User: Which surface of the Bacteroidales ribonuclease P protein component does this nanobody cover?
Target: MAYPWRVVWSVNPHRPEVAQFLISVPKKRLRHAVDRVQMRRRCREAYRLSRHLLPSPCPGIDIAFIYVADAVTPYPKTLRAMTKMLSSISQAVLPR
Starting nanobody: EVQLVESGGGLVEAGGSLRLSCVASGLTSSLVYEAWFRQVPGQEREFVSHISTRSGSIYYADSVKGRFTISRDNAKNAMYLQMNELKPDDTAVYYCAAVRGGSLDMTPPEGYYFWGQGTQVTVSS

A model of the two together, with the target as the first chain:
């Protein structure tokens, strides 16, 4: 877990060398749609700023970012979480 | 599809050693993590060790650290568990497991999709 997010990912052998992601912000975590939209936007921005942590070229991988906090959280927490999540993926897929 | 086959189990005296093998076959190139788990009848599967198939990063349960060594032969698609200084508490069925993805914590058995049928290790006192 990388609060306020968690990540689950897998190699996709059927797609070219590119990482793709989805973002899940469940209604049980954030009841108001505007808050869910805000956290998805923050997650996308953090990903864009941190995607350099993934290998280039990147193997085809599918990534799910899942929100686990019960309130909107400050952007810096999302950015730190994204750094941790993408670094973990990079360590797992990079050859030594 | 991936198939995993364990071997190397047996009966050994306390303080002894065994080497377990797990050979993977099928569509194995997309595997990312491989692991050893063990299970005593009536208990849940217990994490022993995992290895990343690509980076070689290794992690051990505290109960086996310093006594067990996980390793991998990429050419043979084989994973090994060298078990030294065996104790009666190490008696269990040992399973190898594998998966094509991950999360931040790869110690729960639920993170693994492919499983072997297990090999019995019995450590006598």

Advisor: It covers the target's strand from V7 to V11, the nearby M1 and A2, and a helix including M85, Q91, A92 and V93. The binder's CDR3 runs along the strand, with R100 and G102 forming backbone hydrogen bonds to the target's V11 and W9, while CDR1 and CDR2 meet the helix end. Numbering is sequential along each chain. All structures and outcomes here are computed, and none is measured.

User: If the binder acquires R54->I and S103->T, which way does binding move?

Advisor: Upward, by prediction, so both changes carry forward. I54 in CDR2 lies against the target's V93, as arginine did, and T103 in CDR3 rests on V8, where serine only grazed the strand. The binder's S52 gains contact with A92, while its L104 loses V7 and M85. Both new side chains plausibly suit their valine neighbours, though neither is tested alone.

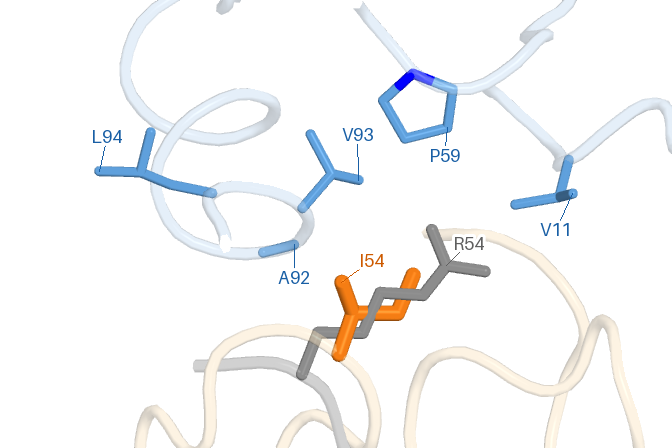
R54->I near the target's V93 and L94, with the old side chain gray, the new one orange and target residues blue. Throughout, dashed lines are the polar contacts of just the one model drawn; the text goes by what most predictions agree on, which may be fewer bonds.

User: Do R100->Y and T103->Y loosen the hold of the best design so far?

Advisor: Yes, the predicted hold is far weaker. R100 bonded to the target's V11 and T103 touched V8, but this candidate has no reliable placement. Two rings may crowd the strand.

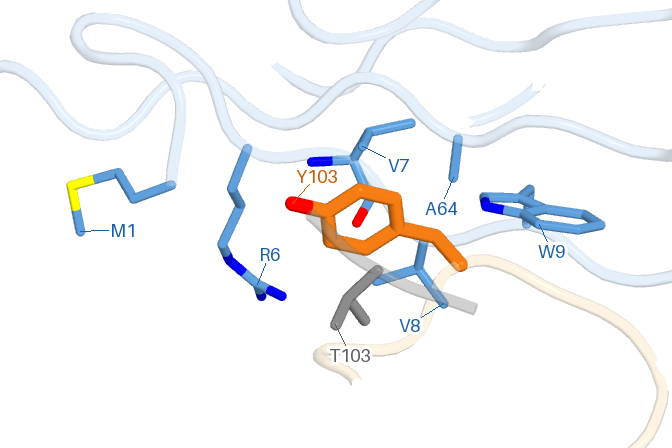
T103->Y laid onto the earlier pose, near the target's V7, V8 and W9.

User: Does S30->V in CDR1 make the binder less sticky?

Advisor: Yes, much less sticky in the prediction. Valine touches the target's V11 just as serine does, so the contacts don't explain the drop.

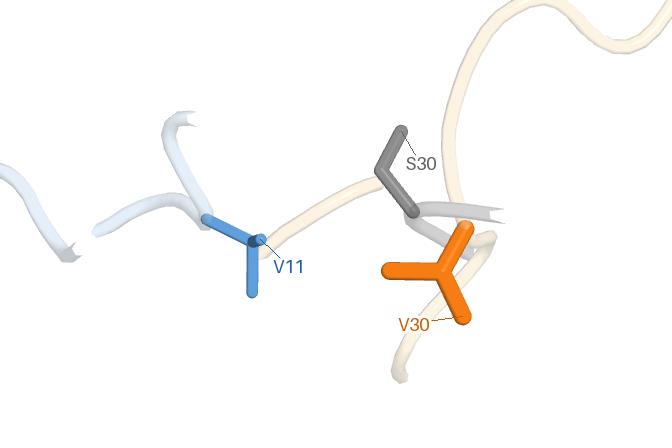
S30->V beside the target's V11.

User: Where do S52->M and G102->L take binding?

Advisor: Sharply downward, most likely. S52 hydrogen-bonded to the backbone of the target's A92, and G102 to W9; now no dependable pose emerges. Methionine lacks serine's hydroxyl, and leucine may not fit where glycine hugs the strand.

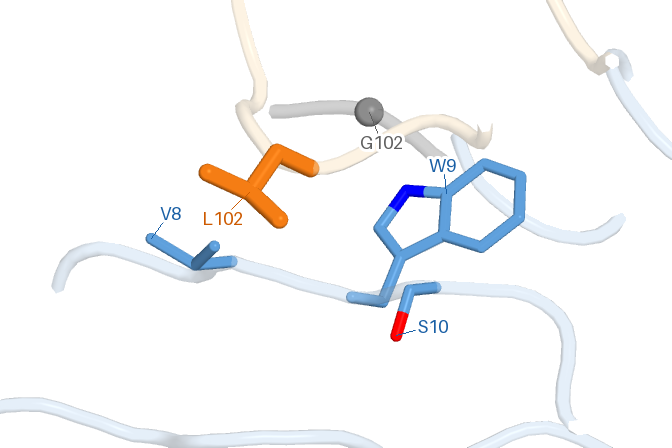
G102->L laid onto the earlier pose, by the target's V8, W9 and S10.

User: Does T103->W alone reduce the hold?

Advisor: Yes, the modelled hold falls greatly. Threonine sat on the target's V8, whereas tryptophan leaves the binder's position uncertain, suggesting that a large ring suits this spot poorly.

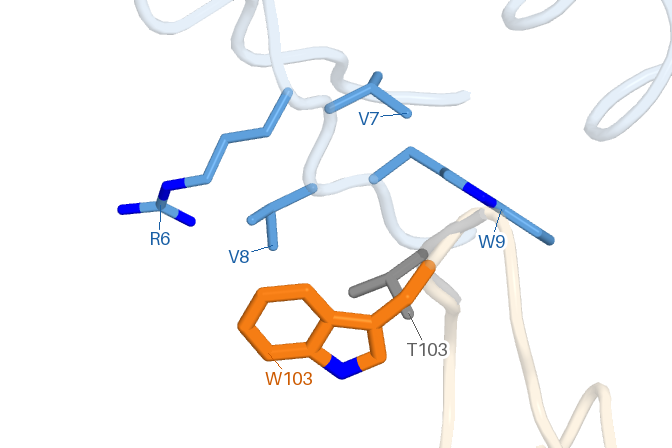
T103->W by the target's R6 through W9.

User: Is the binder less sticky with G102->N and L104->I?

Advisor: Yes, far less, by prediction. G102 bonded to the target's W9 and L104 touched M1 and A2, but the candidate finds no convincing pose. Adding a side chain at 102 or branching near the backbone at 104 could disturb CDR3.

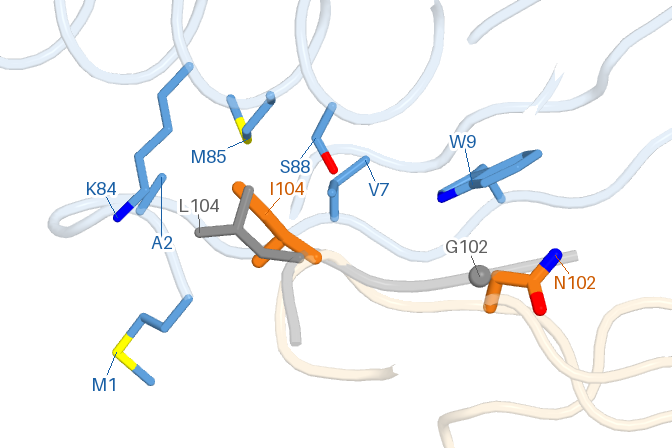
L104->I and G102->N near the target's M1, A2 and W9.

User: Which direction does binding go with S55->T and Y112->F?

Advisor: Steeply down, the prediction says. S55 in CDR2 hydrogen-bonded to the target's Q91 and R96, while Y112 in CDR3 had no steady target contact. The new complex is too uncertain to show which change matters.

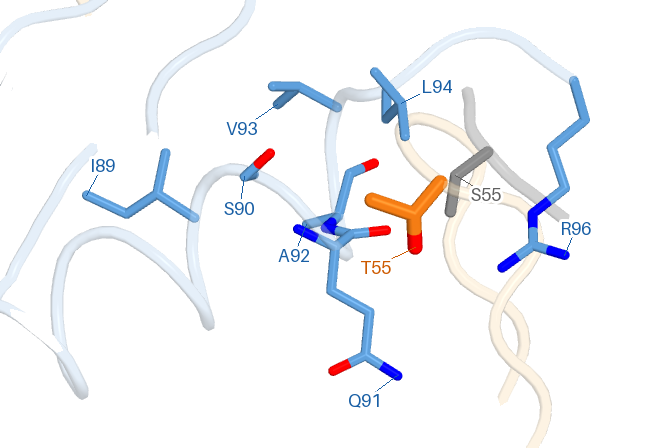
S55->T laid onto the earlier pose, near the target's Q91 and R96.

User: Do S55->N and Y112->F weaken the hold?

Advisor: Yes, the expected hold is much weaker, with no trustworthy pose to show whether the Q91 and R96 bonds survive. Y112->F is common to both candidates, so that hydroxyl might support the binder's own loop, but this is unproven.

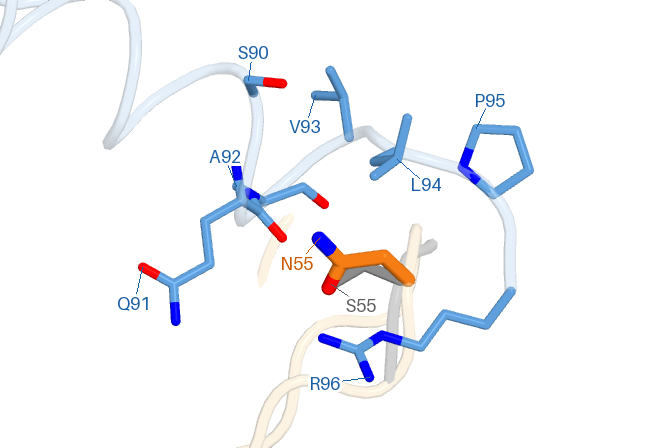
S55->N laid onto the earlier pose, by the target's Q91 through R96.

User: With R100->Y and L104->Y, does stickiness drop?

Advisor: Yes, heavily, as computed. Y100 keeps the backbone bond to the target's V11, and Y104 adds K84 and S88 to M1 and A2, while the binder's S30 loses V11. Wider contact need not mean a better fit.

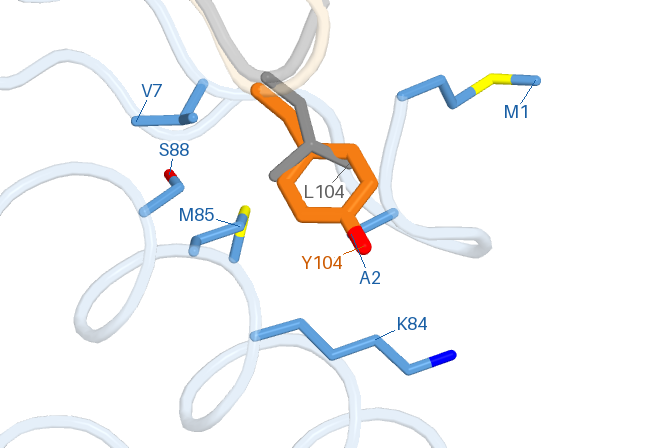
L104->Y among the target's M1, A2, K84 and S88.

User: How does binding move with G101->I and L104->F?

Advisor: Far downward, most likely. G101 skimmed the target's W9, S10 and V11, and L104 touched M1 and A2; the candidate has no credible placement. Glycine may be needed for its flexibility or small size.

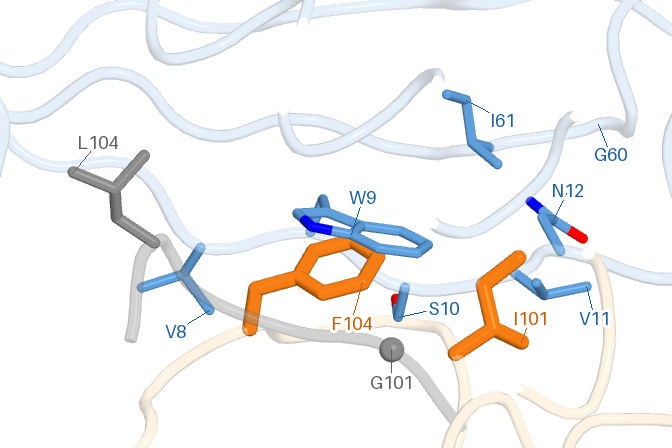
L104->F and G101->I laid onto the earlier pose, with the target's V8 through N12.

User: Is the hold reduced by S55->N and S57->N in CDR2?

Advisor: Yes, the predicted hold is reduced. N55 keeps both hydrogen bonds, but N57 loses serine's bond to the target's Q91. The binder's V32 also loses V11, and its Y33 and S52 lose a contact and a hydrogen bond, respectively, with A92. That points tentatively to position 57.

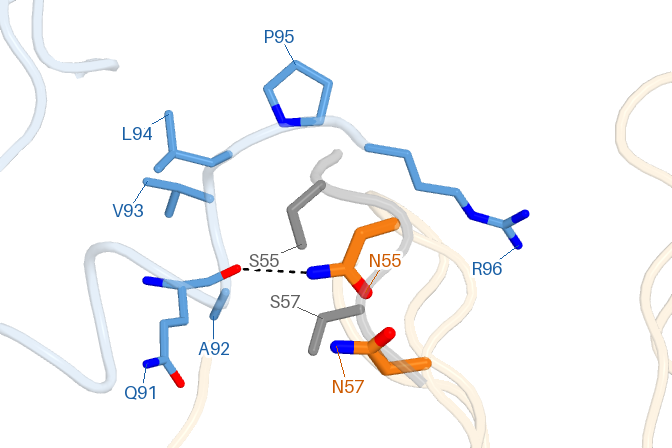
S55->N and S57->N near the target's Q91, A92 and R96.

User: Do S30->K and G101->P leave it less sticky?

Advisor: Yes, far less in the model. S30 touched the target's V11 and G101 brushed the strand, but now the pose is unresolved. Proline may restrict CDR3, and lysine's charge offers valine little.

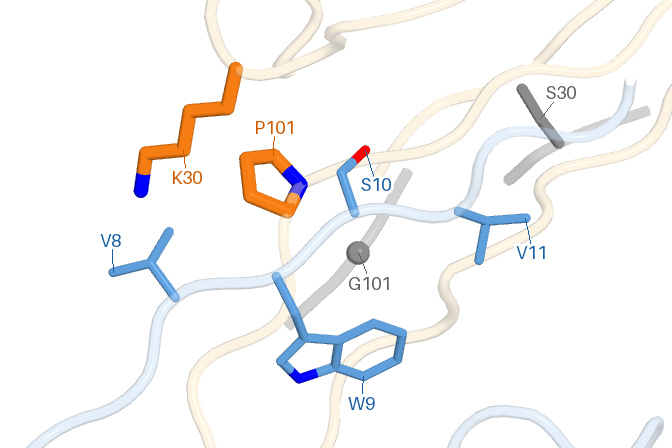
G101->P and S30->K by the target's V8 through V11.

User: Which way do S52->N and S55->N send binding?

Advisor: Upward, by prediction, and both join the best design so far. N52 keeps the hydrogen bond to the backbone of the target's A92. N55 keeps those to Q91 and R96 and adds contact with P95. The binder's L104 regains M85, while its V32 loses V11. Small amides seem to suit this exposed backbone, though the credit is shared.

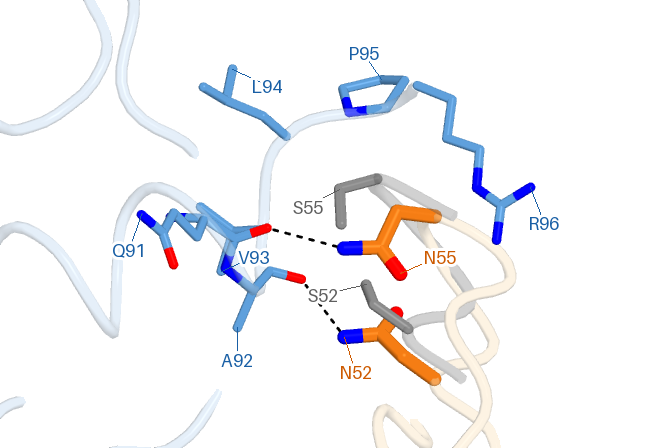
S55->N and S52->N along the target's Q91 through R96.

User: Do N55->S and L104->F lessen the hold?

Advisor: Yes, the computed hold lessens. S55 only grazes the target's Q91 through R96, losing the hydrogen bonds. F104 keeps M1 and K84 and reaches S88, but gives up A2, V7 and M85. The binder's I54 gains P95 and its S30 loses V11. Either change could be responsible.

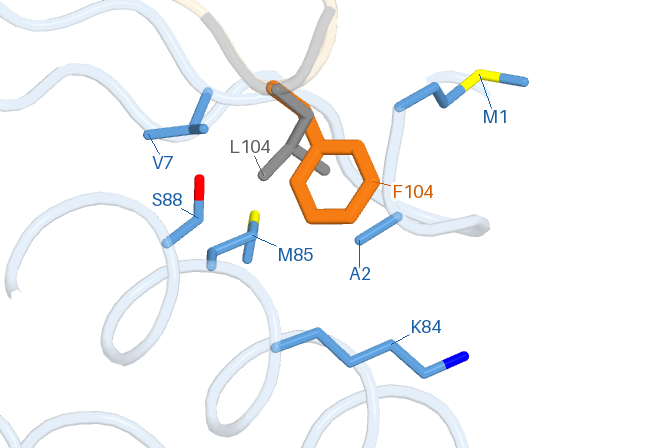
L104->F among the target's M1, V7, K84 and M85.

User: Does stickiness fall with S30->L and N55->Y?

Advisor: Yes, it is predicted to fall a long way. L30 adds the target's P13 to V11, but Y55 merely leans on R96, losing both hydrogen bonds and P95. Those losses are a plausible cause.

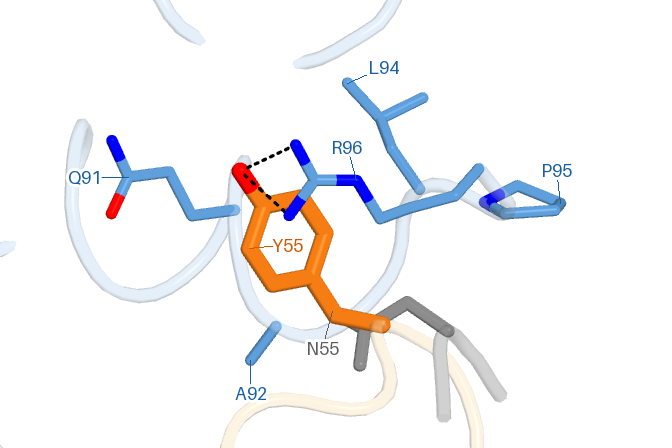
N55->Y near the target's Q91, P95 and R96.

User: Where does binding go with T103->F?

Advisor: Well downward, most likely. Phenylalanine still touches the target's V8, so the contacts alone don't explain it. Together with tryptophan and tyrosine, it suggests that rings are too bulky here.

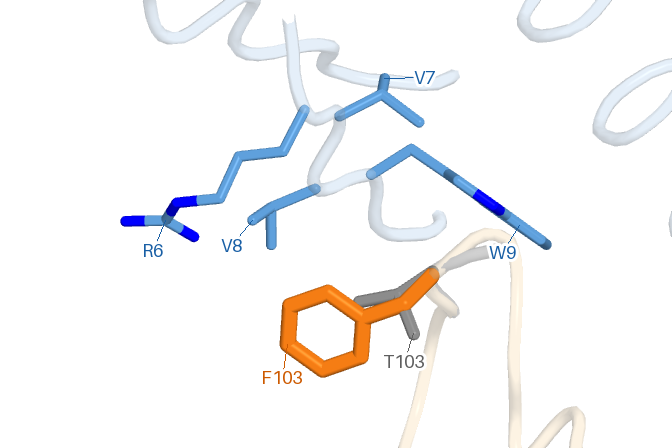
T103->F beside the target's V8.

User: Do G102->P and T103->S reduce the hold?

Advisor: Yes, severely, by prediction, with no firm pose replacing the contacts to the target's W9 and V8. The starting design accommodates serine at 103, so suspicion falls on proline, which has no backbone NH to donate to the strand.

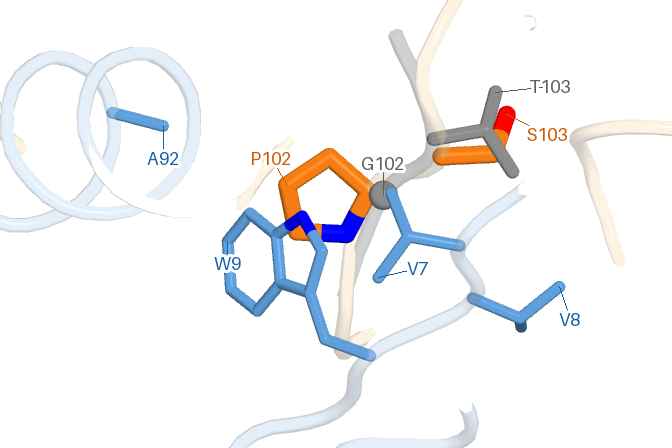
G102->P and T103->S laid onto the earlier pose, near the target's V8 and W9.

User: Is the binder less sticky with S30->W?

Advisor: No, it is predicted to be stickier, and W30 carries forward. Serine touched only the target's V11, while tryptophan also reaches P59 and V93, and the binder's I54 gains L94 and P95. The broad ring appears to bridge a nonpolar patch that valine and leucine do not span.

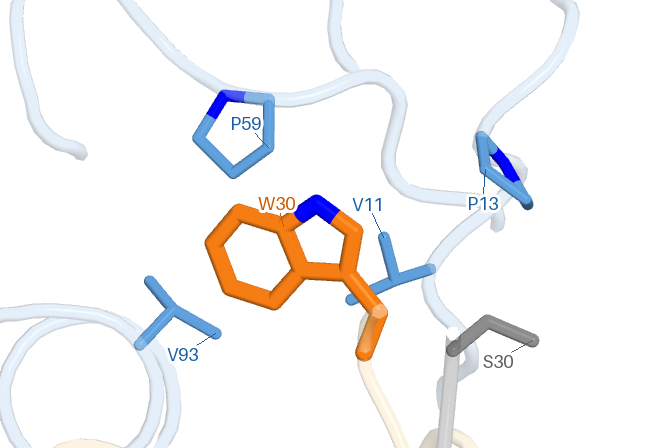
S30->W among the target's V11, P13, P59 and V93.

User: Which way does binding move with N52->Y and S57->R?

Advisor: Strongly downward, in the prediction. N52 bonded to the target's A92 and S57 lightly touched R96, but this candidate has no reliable pose. Tyrosine may crowd the helix end, and arginine may repel R96.

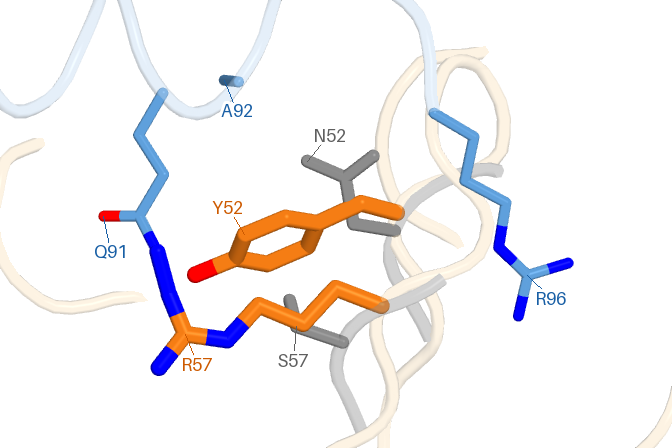
S57->R and N52->Y near the target's Q91, A92 and R96.

User: Which design is best overall?

Advisor: The one carrying S30->W, S52->N, R54->I, S55->N and S103->T. It is predicted to bind far better than the start, with a confidently modelled interface.
Final nanobody: EVQLVESGGGLVEAGGSLRLSCVASGLTSWLVYEAWFRQVPGQEREFVSHINTINGSIYYADSVKGRFTISRDNAKNAMYLQMNELKPDDTAVYYCAAVRGGTLDMTPPEGYYFWGQGTQVTVSS

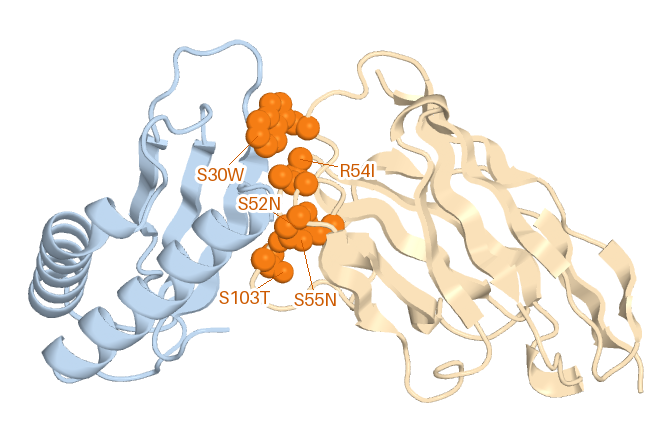
The final complex, with the target pale blue, the binder pale orange and side chains differing from the start as orange spheres.

User: What does this target want from a binder?

Advisor: The predictions favor a slim CDR3 along the target's strand, with backbone bonds from R100 to V11 and from G102 to W9, glycine at 101, and T103 on V8. Leucine suits 104, among the target's M1, A2, V7, K84 and M85. They also favor nonpolar cover: W30 across V11, P59 and V93, V32 on W9, and I54 on V93 through P95. Small polar residues suit 52 and 55, where asparagines bond to the target's A92, Q91 and R96.

The clearest things to avoid are rings at binder position 103 and valine at 30. Replacing G101, G102 or L104, bulky residues at 52 or 55, and changes to S57, R100 or Y112 also fare poorly in the predictions, but only in pairs, so their individual costs remain uncertain.